# Reading the interface of a minibinder for an HNH protein

Our target is an HNH endonuclease signature motif containing protein from Escherichia coli, or possibly one domain of it. Facing it is a helical minibinder of 94 residues. Every structure and binding effect you will meet here is computed, not measured.

Target sequence: MKKRIREAFEYQNGQLIWKYRPASHFKSPHAWKSTNSRMAGKPAGKVKADGYVTICLDGKNQYVHRLVWEYHFGDIPAGMEIDHINHNRADNRIENLRLVTRAENAKNLAQRSPTKRNGGQLERIKKALAGTNHR

Starting binder: SEERRRRRRRGRLDDEEIERYRREIQELFRRVVRLLLAAEDRSMSDERIRRRVRRLEEEARELLAVVPSDRDLRAMLRQVKRAFRRVLAILEER

Predicted structure:
């Protein structure tokens, strides 16, 4: 996975940029040339309504923060997740990412919200999560 | 307590000790990432980076010696070691 990520992307300050990918990534020479013609050199990923950035790689939607981690440090250990230190889910700079257990990640999602950046929608989400966190 | 931690470091950690070590390992990770950034933007000399990596590697080894049975903490420390290798790889490429 790490090698394939580094063959597909260049990392630049929290963004993944599509590289000109090798032919081995594709089922045909046509797909190889067509995809690279459209995508190489362009920023990858879309910001979702929940604030996370995702990319479709090899037919699978994947979180950019996880790909950034794997780009730098290889596979994420079983039972662990990658958390955003400043609680901005779109800020995928490697210095803003940390390794946490799934239990710790679940607690942090319920208690830490960047409310001052994304107003009312995040407040509604935070209120819902706070109810489950107090259980 | 620190004394309680010394008694238990080889075989049994309570939940408070595990959480404290987890935070220490996460802080160690942040320090390694800062060296990674310094290596990438060439804001620090190779010699200085290598010296600081050796100090942080020693800290990681010390943590590994006192975190004997917790699978998650050990896995986190292995990830720290991968981060050291990434920093050193950048220096080799420079």
């Amino acid at each position: 996975m790490k090698k394939r990520i580094r063959e597909a992307f260049e990392y630049q300050n929290g963004q993944l940029i599509w590289k000109y990918r090798p032919a081995s990534h594709f089922k045909s020479p046509h797909a190889w040339k067509s995809t690279n013609s459209r995508m190489a050199g362009k920023p990858a990923g879309k910001v979702k309504a929940d604030g996370y950035v995702t990319i479709c790689l090899d037919g699978k939607n994947q979180y950019v923060h996880r790909l950034v981690w794997e780009y730098h440090f290889g596979d994420i250990p079983a039972g662990m997740e990658i958390d955003h230190i400043n609680h901005n889910r779109a800020d995928n700079r490697i210095e803003n990412l940390r390794l946490v257990t799934r239990a710790e990640n679940a607690k942090n999602l319920a208690q830490r919200s960047p409310t001052k950046r994304n107003g009312g929608q995040l407040e509604r989400i935070k209120k819902a999560l706070a109810g489950t966190n107090h259980r | 307590s620190e004394e309680r931690r010394r008694r238990r470091r080889r075989g049994r950690l309570d939940d408070e000790e595990i959480e404290r070590y987890r935070r220490e390992i996460q802080e160690l990770f942040r320090r390694v990432v800062r060296l990674l950034l310094a290596a990438e933007d060439r804001s620090m000399s190779d010699e200085r980076i290598r010296r600081r990596v050796r100090r942080l590697e020693e800290e990681a080894r010390e943590l590994l010696a006192v975190v004997p049975s917790d699978r998650d903490l050990r896995a986190m420390l292995r990830q720290v070691k991968r981060a050291f290798r990434r920093v050193l790889a950048i220096l080799e490429e420079r």

The site on the target includes the aromatic residues Trp69, His72 and Phe73, a loop carrying Asp75 and Pro77, and nearby Met80, Ile94, Glu95 and Leu99. The binder meets it with its second and fourth helices. We compare each variant with the incumbent, the best design so far.

## The two helices across Phe73

We begin with R30L + L36A + E40L + R82K, which ranks far worse. In the incumbent, the binder's Leu36 and Arg82 lie against target Phe73, and Arg82 hydrogen-bonds to the backbone of target Asp75. Binder Glu40 grazes target His72, while binder Arg30 has no steady partner. The variant has no reliable pose, so we cannot apportion blame.

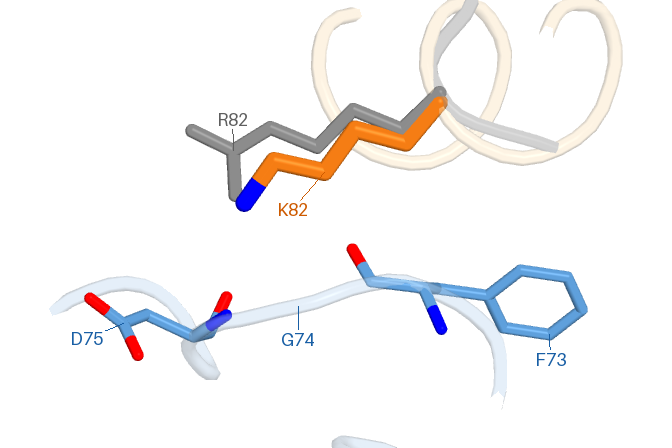
R82K is overlaid on the earlier pose near target Phe73, Gly74 and Asp75, with the old side chain gray, the new one orange and target residues blue. In every panel, a dashed line is a polar contact in that particular model; a bond that most other predictions lack is treated as absent in the text.

E19D + V33A + E40P + M76A gives a large predicted loss. The binder sits differently: its position 33 leaves target Glu95 for Pro77 and Met80, and position 76 leaves Met80 and Leu99 for Phe73. Neither Asp19 nor Pro40 of the binder holds a contact. Smaller side chains and a helix-disrupting proline could both contribute.

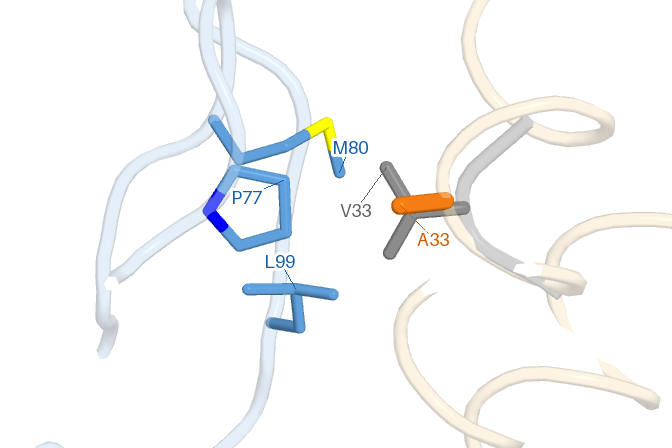
V33A appears in the new pose with target Pro77, Met80 and Leu99.

Q26I + F29M + R30F + A75L ranks worse, also in an altered pose. Isoleucine cannot make binder Gln26's hydrogen bonds to target Arg98 and the Leu99 backbone, and settles on Phe73. Binder position 75 moves from target Pro77 to Ile94 and Glu95. The binder's Met29 keeps phenylalanine's partners, target Trp69 and Phe73, and its Phe30 finds none.

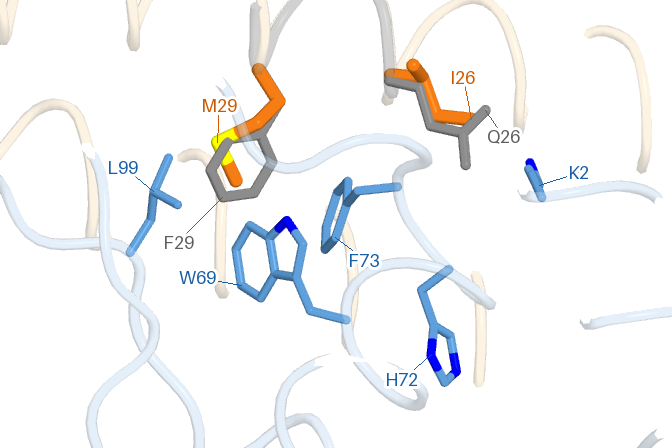
Q26I + F29M is shown in the new pose with target Trp69, His72, Phe73 and Leu99.

A83L is predicted to be deleterious. The binder's Ala83 rests on target Phe73, whereas leucine makes no steady contact and the pose shifts. Presumably there is too little room for it.

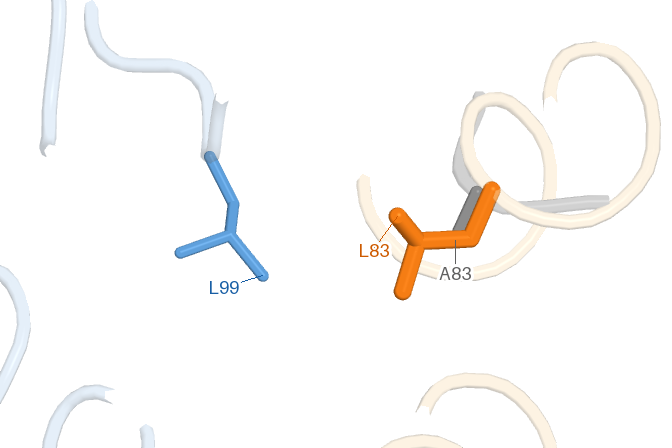
A83L is drawn in the new pose alongside target Leu99.

With E19K + Q26K + L36H + Q79M, the predicted loss is large. No dependable pose emerges. The changes reverse a charge at noncontacting binder position 19, put a polar ring where binder Leu36 covered target Phe73, and replace both hydrogen-bonding glutamines, including binder Gln79, which bonds to target Trp69 and the Asp75 backbone. Their effects cannot be separated.

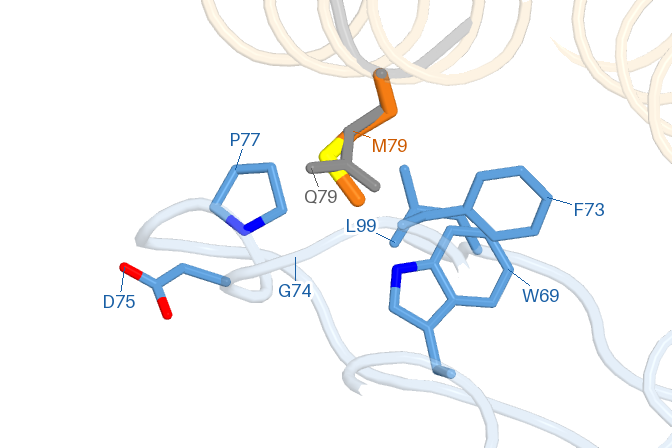
Q79M is shown among target Trp69, Phe73, Asp75, Pro77 and Leu99.

## Around Ile94 and His72

V33I ranks better and becomes the incumbent. The binder's valine packs against target Glu95; isoleucine keeps that contact and also reaches Phe73 and Ile94. One extra carbon seems to fill a hydrophobic gap while preserving the branched shape.

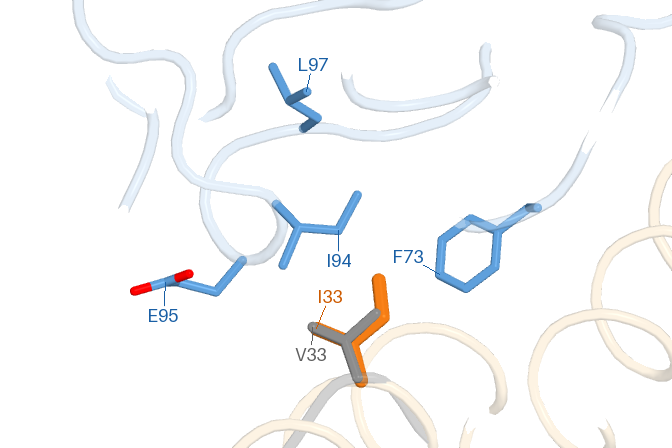
V33I is shown with target Phe73, Ile94, Glu95 and Leu97.

R22L + L36K + E40D + M76E ranks far worse. The model cannot place it with confidence. In the incumbent, binder Arg22 touches target Glu104, and binder Glu40 only brushes target His72. The likelier trouble is putting charges at binder Leu36, which covers target His72 and Phe73, and binder Met76, which covers target Met80. Burying a charge is usually costly.

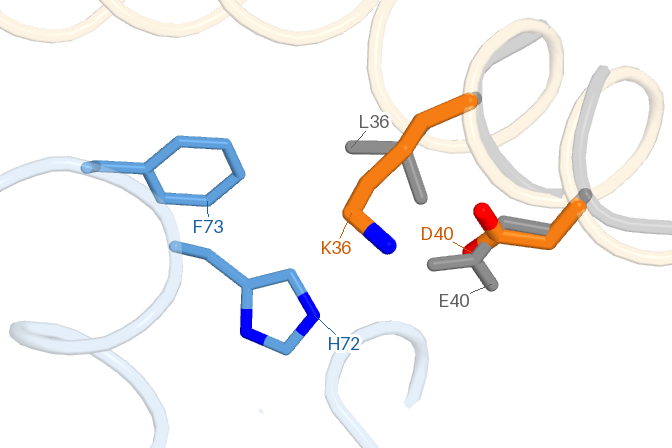
L36K + E40D is overlaid on the earlier pose beside target His72 and Phe73.

D15E is predicted to be neutral. Neither acid at this binder position touches the target steadily, so the extra length has little to act on.

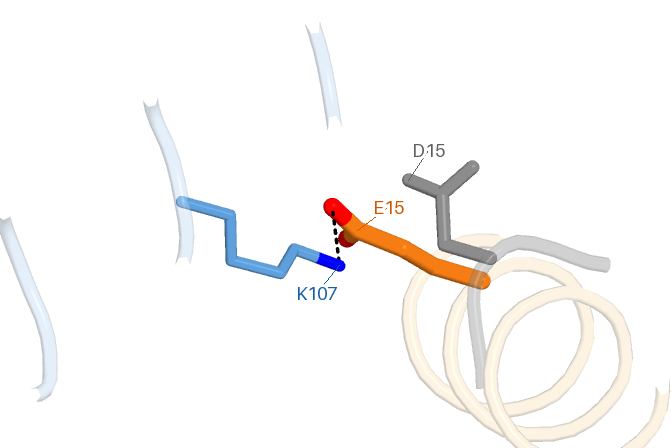
D15E is drawn with target Lys107.

## The patch from Trp69 to Leu99

Q79M by itself ranks about the same. The binder gives up hydrogen bonds to target Trp69 and the Asp75 backbone. Methionine instead packs on Trp69 and Phe73 while retaining Pro77 and Leu99. Nonpolar contact apparently compensates for the lost bonds, but we keep glutamine in the incumbent.

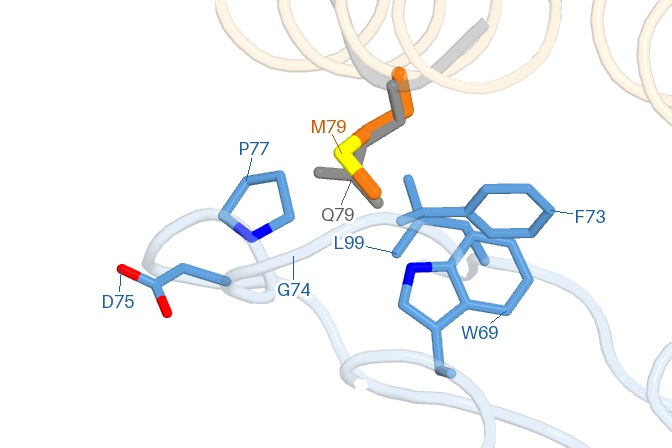
Q79M is shown with target Trp69, Phe73, Asp75, Pro77 and Leu99.

A large predicted loss follows F29L + L36Y + R82Q + R86F. The binder's Leu29 still meets target Trp69 and Phe73, but the pose changes. Binder position 36 leaves target His72 and Phe73 for Met80 and Thr101, and position 86 leaves Phe73 for Leu99 and Thr101. Binder Gln82 lacks arginine's bonds to the backbone of target Phe73 and Asp75. Removing the like-charge pairing of binder Arg86 with target Arg6 does not rescue this combination.

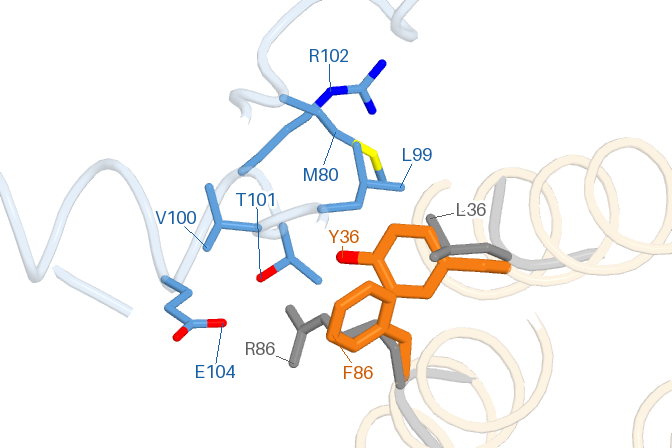
R86F + L36Y appears in the new pose with target Met80, Leu99 and Thr101.

F29M + A75W + Q79L + A83T is predicted to be strongly deleterious. Binder Met29 stays on target Trp69 and Phe73 in a rearranged complex. Binder position 75 trades target Pro77 for Glu95, binder Leu79 lands on target Phe73 and Ile94 without glutamine's bonds, and binder Thr83 loses contact. Enlarging both alanines may stop the fourth helix from sitting close.

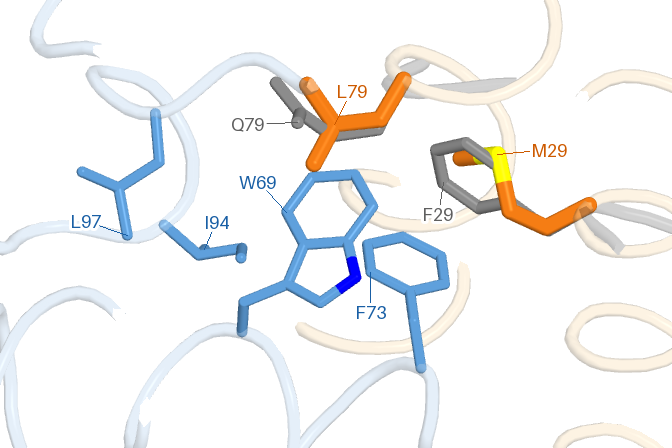
Q79L + F29M is shown in the new pose with target Trp69, Phe73, Ile94 and Leu97.

I33F ranks worse. The binder moves, and the ring lies on target Met80, Leu99 and Thr101 instead of Phe73, Ile94 and Glu95. The space that accommodates isoleucine seems unable to take a broad, rigid ring.

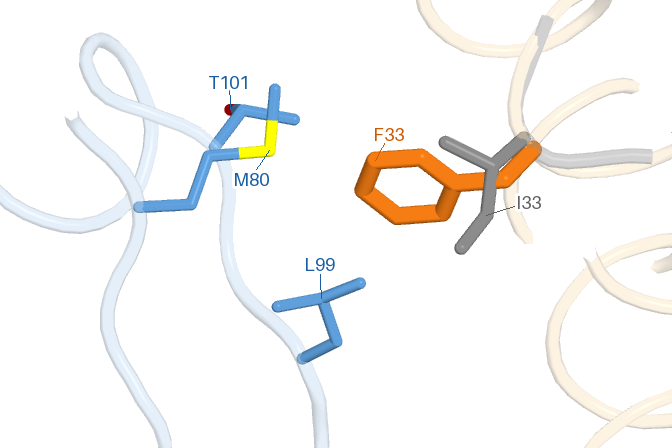
I33F appears in the new pose with target Met80, Leu99 and Thr101.

## The flanks at His72 and Met80

E40L alone brings a large predicted loss. Binder Glu40 scarcely meets target His72, yet its replacement packs on Thr101 in a different pose. So slight a contact does not explain the size of the effect. Perhaps an exposed leucine encourages a competing arrangement.

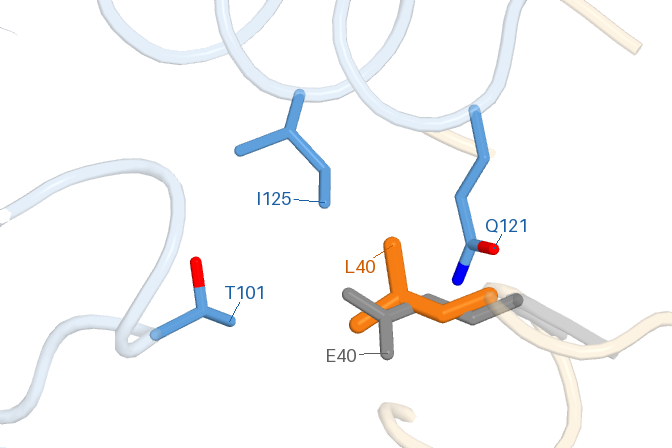
E40L is drawn in the new pose with target Thr101, Gln121 and Ile125.

Q26N + F29W + E40G + D72P ranks far worse, with no trustworthy pose. It shortens binder Gln26, which bonds to the target's Leu99 backbone, and enlarges the ring against target Trp69 and Phe73. It also puts helix-weakening residues at binder positions 40, beside target His72, and 72, against target Met80 and Thr101. Any of these could matter.

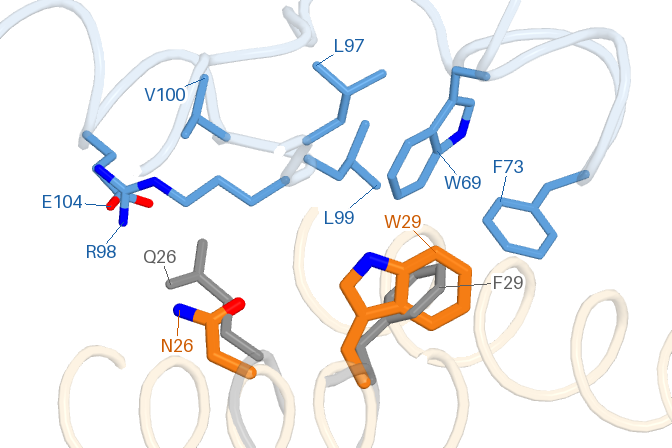
F29W + Q26N is overlaid on the earlier pose near target Trp69, Phe73, Arg98 and Leu99.

R22W leaves the ranking essentially unchanged. Binder position 22 exchanges target Glu104 for Met80, Val100 and Thr101, while binder Met76 switches from target Met80 to Leu99. The tryptophan may simply take over surface that was already covered.

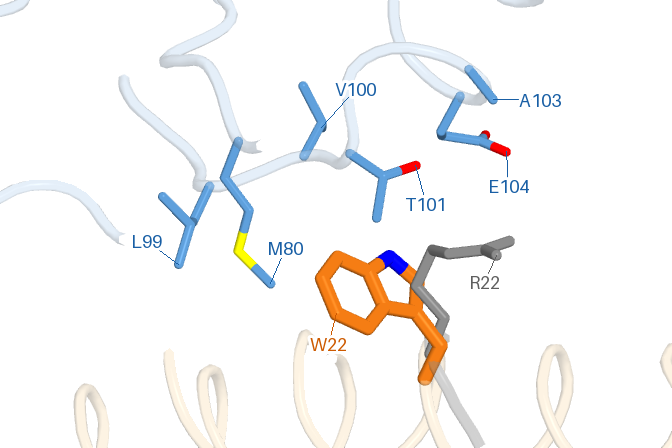
R22W is shown with target Met80, Val100, Thr101 and Glu104.

For M76V we see a predicted loss. The binder's valine keeps target Met80 and adds Leu99, but binder Arg86 loses its packing on target Phe73. The local contacts offer no clear explanation, though valine generally suits a helix less well than methionine.

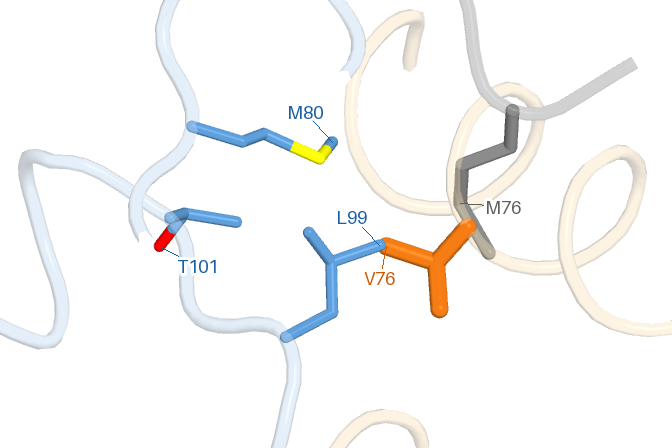
M76V is shown with target Met80, Leu99 and Thr101.

## The faces of Trp69 and His72

E2P + F29M + L37V + Q79M yields a predicted gain and becomes the incumbent. The binder's Met29 and Val37 keep their predecessors' partners: target Trp69 and Phe73 for the former, Glu95 for the latter. Binder Met79 again swaps hydrogen bonds for packing on those two aromatics, and binder position 2 stays out of contact. Elsewhere, binder Ile33 now reaches target Trp69, and binder Glu40 hydrogen-bonds to target His72. The helices may settle more snugly, but no single change earns the credit, and Q79M alone is predicted to be neutral.

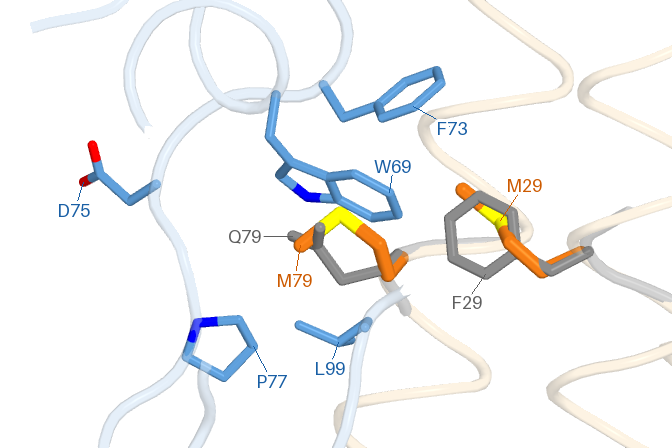
Q79M + F29M is shown with target Trp69, Phe73, Asp75, Pro77 and Leu99.

E40D ranks about level with the incumbent, which we keep. The binder's shorter acid loses the bond to target His72 and has no steady contact. Taken with the leucine result, this suggests that polarity matters more here than that particular bond.

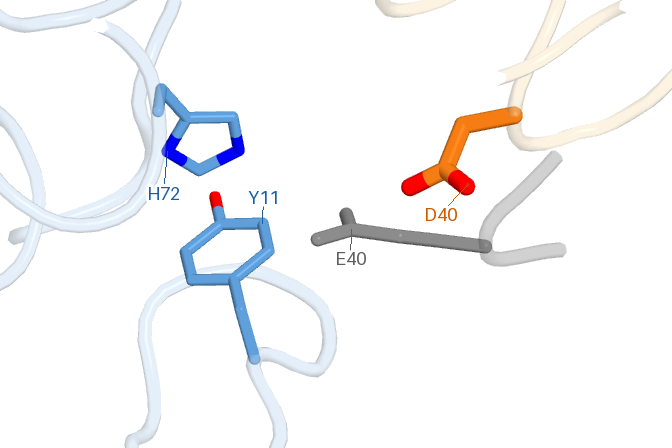
E40D is drawn with target Tyr11 and His72.

## What this surface asks of a binder

The best design carries E2P + F29M + V33I + L37V + Q79M. It ranks far better than the start, and its interface is predicted with confidence.

Final binder: SPERRRRRRRGRLDDEEIERYRREIQELMRRVIRLLVAAEDRSMSDERIRRRVRRLEEEARELLAVVPSDRDLRAMLRMVKRAFRRVLAILEER

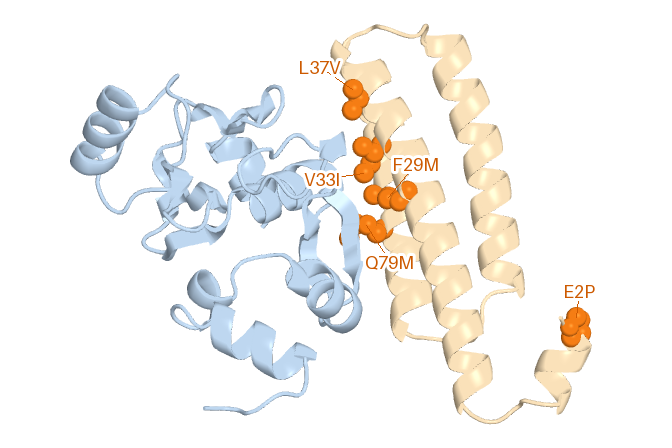
The final complex shows the target in pale blue and the binder in pale orange, with side chains that differ from the start as orange spheres.

The predictions favor moderately sized nonpolar side chains around target Trp69 and Phe73. The clearest case is isoleucine at binder position 33, ahead of both valine and phenylalanine. Binder Met29, Leu36, Val37 and Met79 complete that packing, although glutamine also serves at 79. Methionine is preferred to valine at binder position 76, against target Met80, and alanine to leucine at 83. Binder Ala75 stays small against target Pro77, though the evidence there comes only from combined changes.

Around this core, the best design keeps binder Gln26 bonded to the target's Leu99 backbone and Glu104, and binder Arg82 bonded to the backbone of target Phe73 and Asp75. Neither is tested alone. Binder position 40 accepts either acid. The predictions advise against leucine there, against excess bulk at 33 and 83, and, more tentatively, against charges at 36 and 76 or helix-breaking residues along the binding face.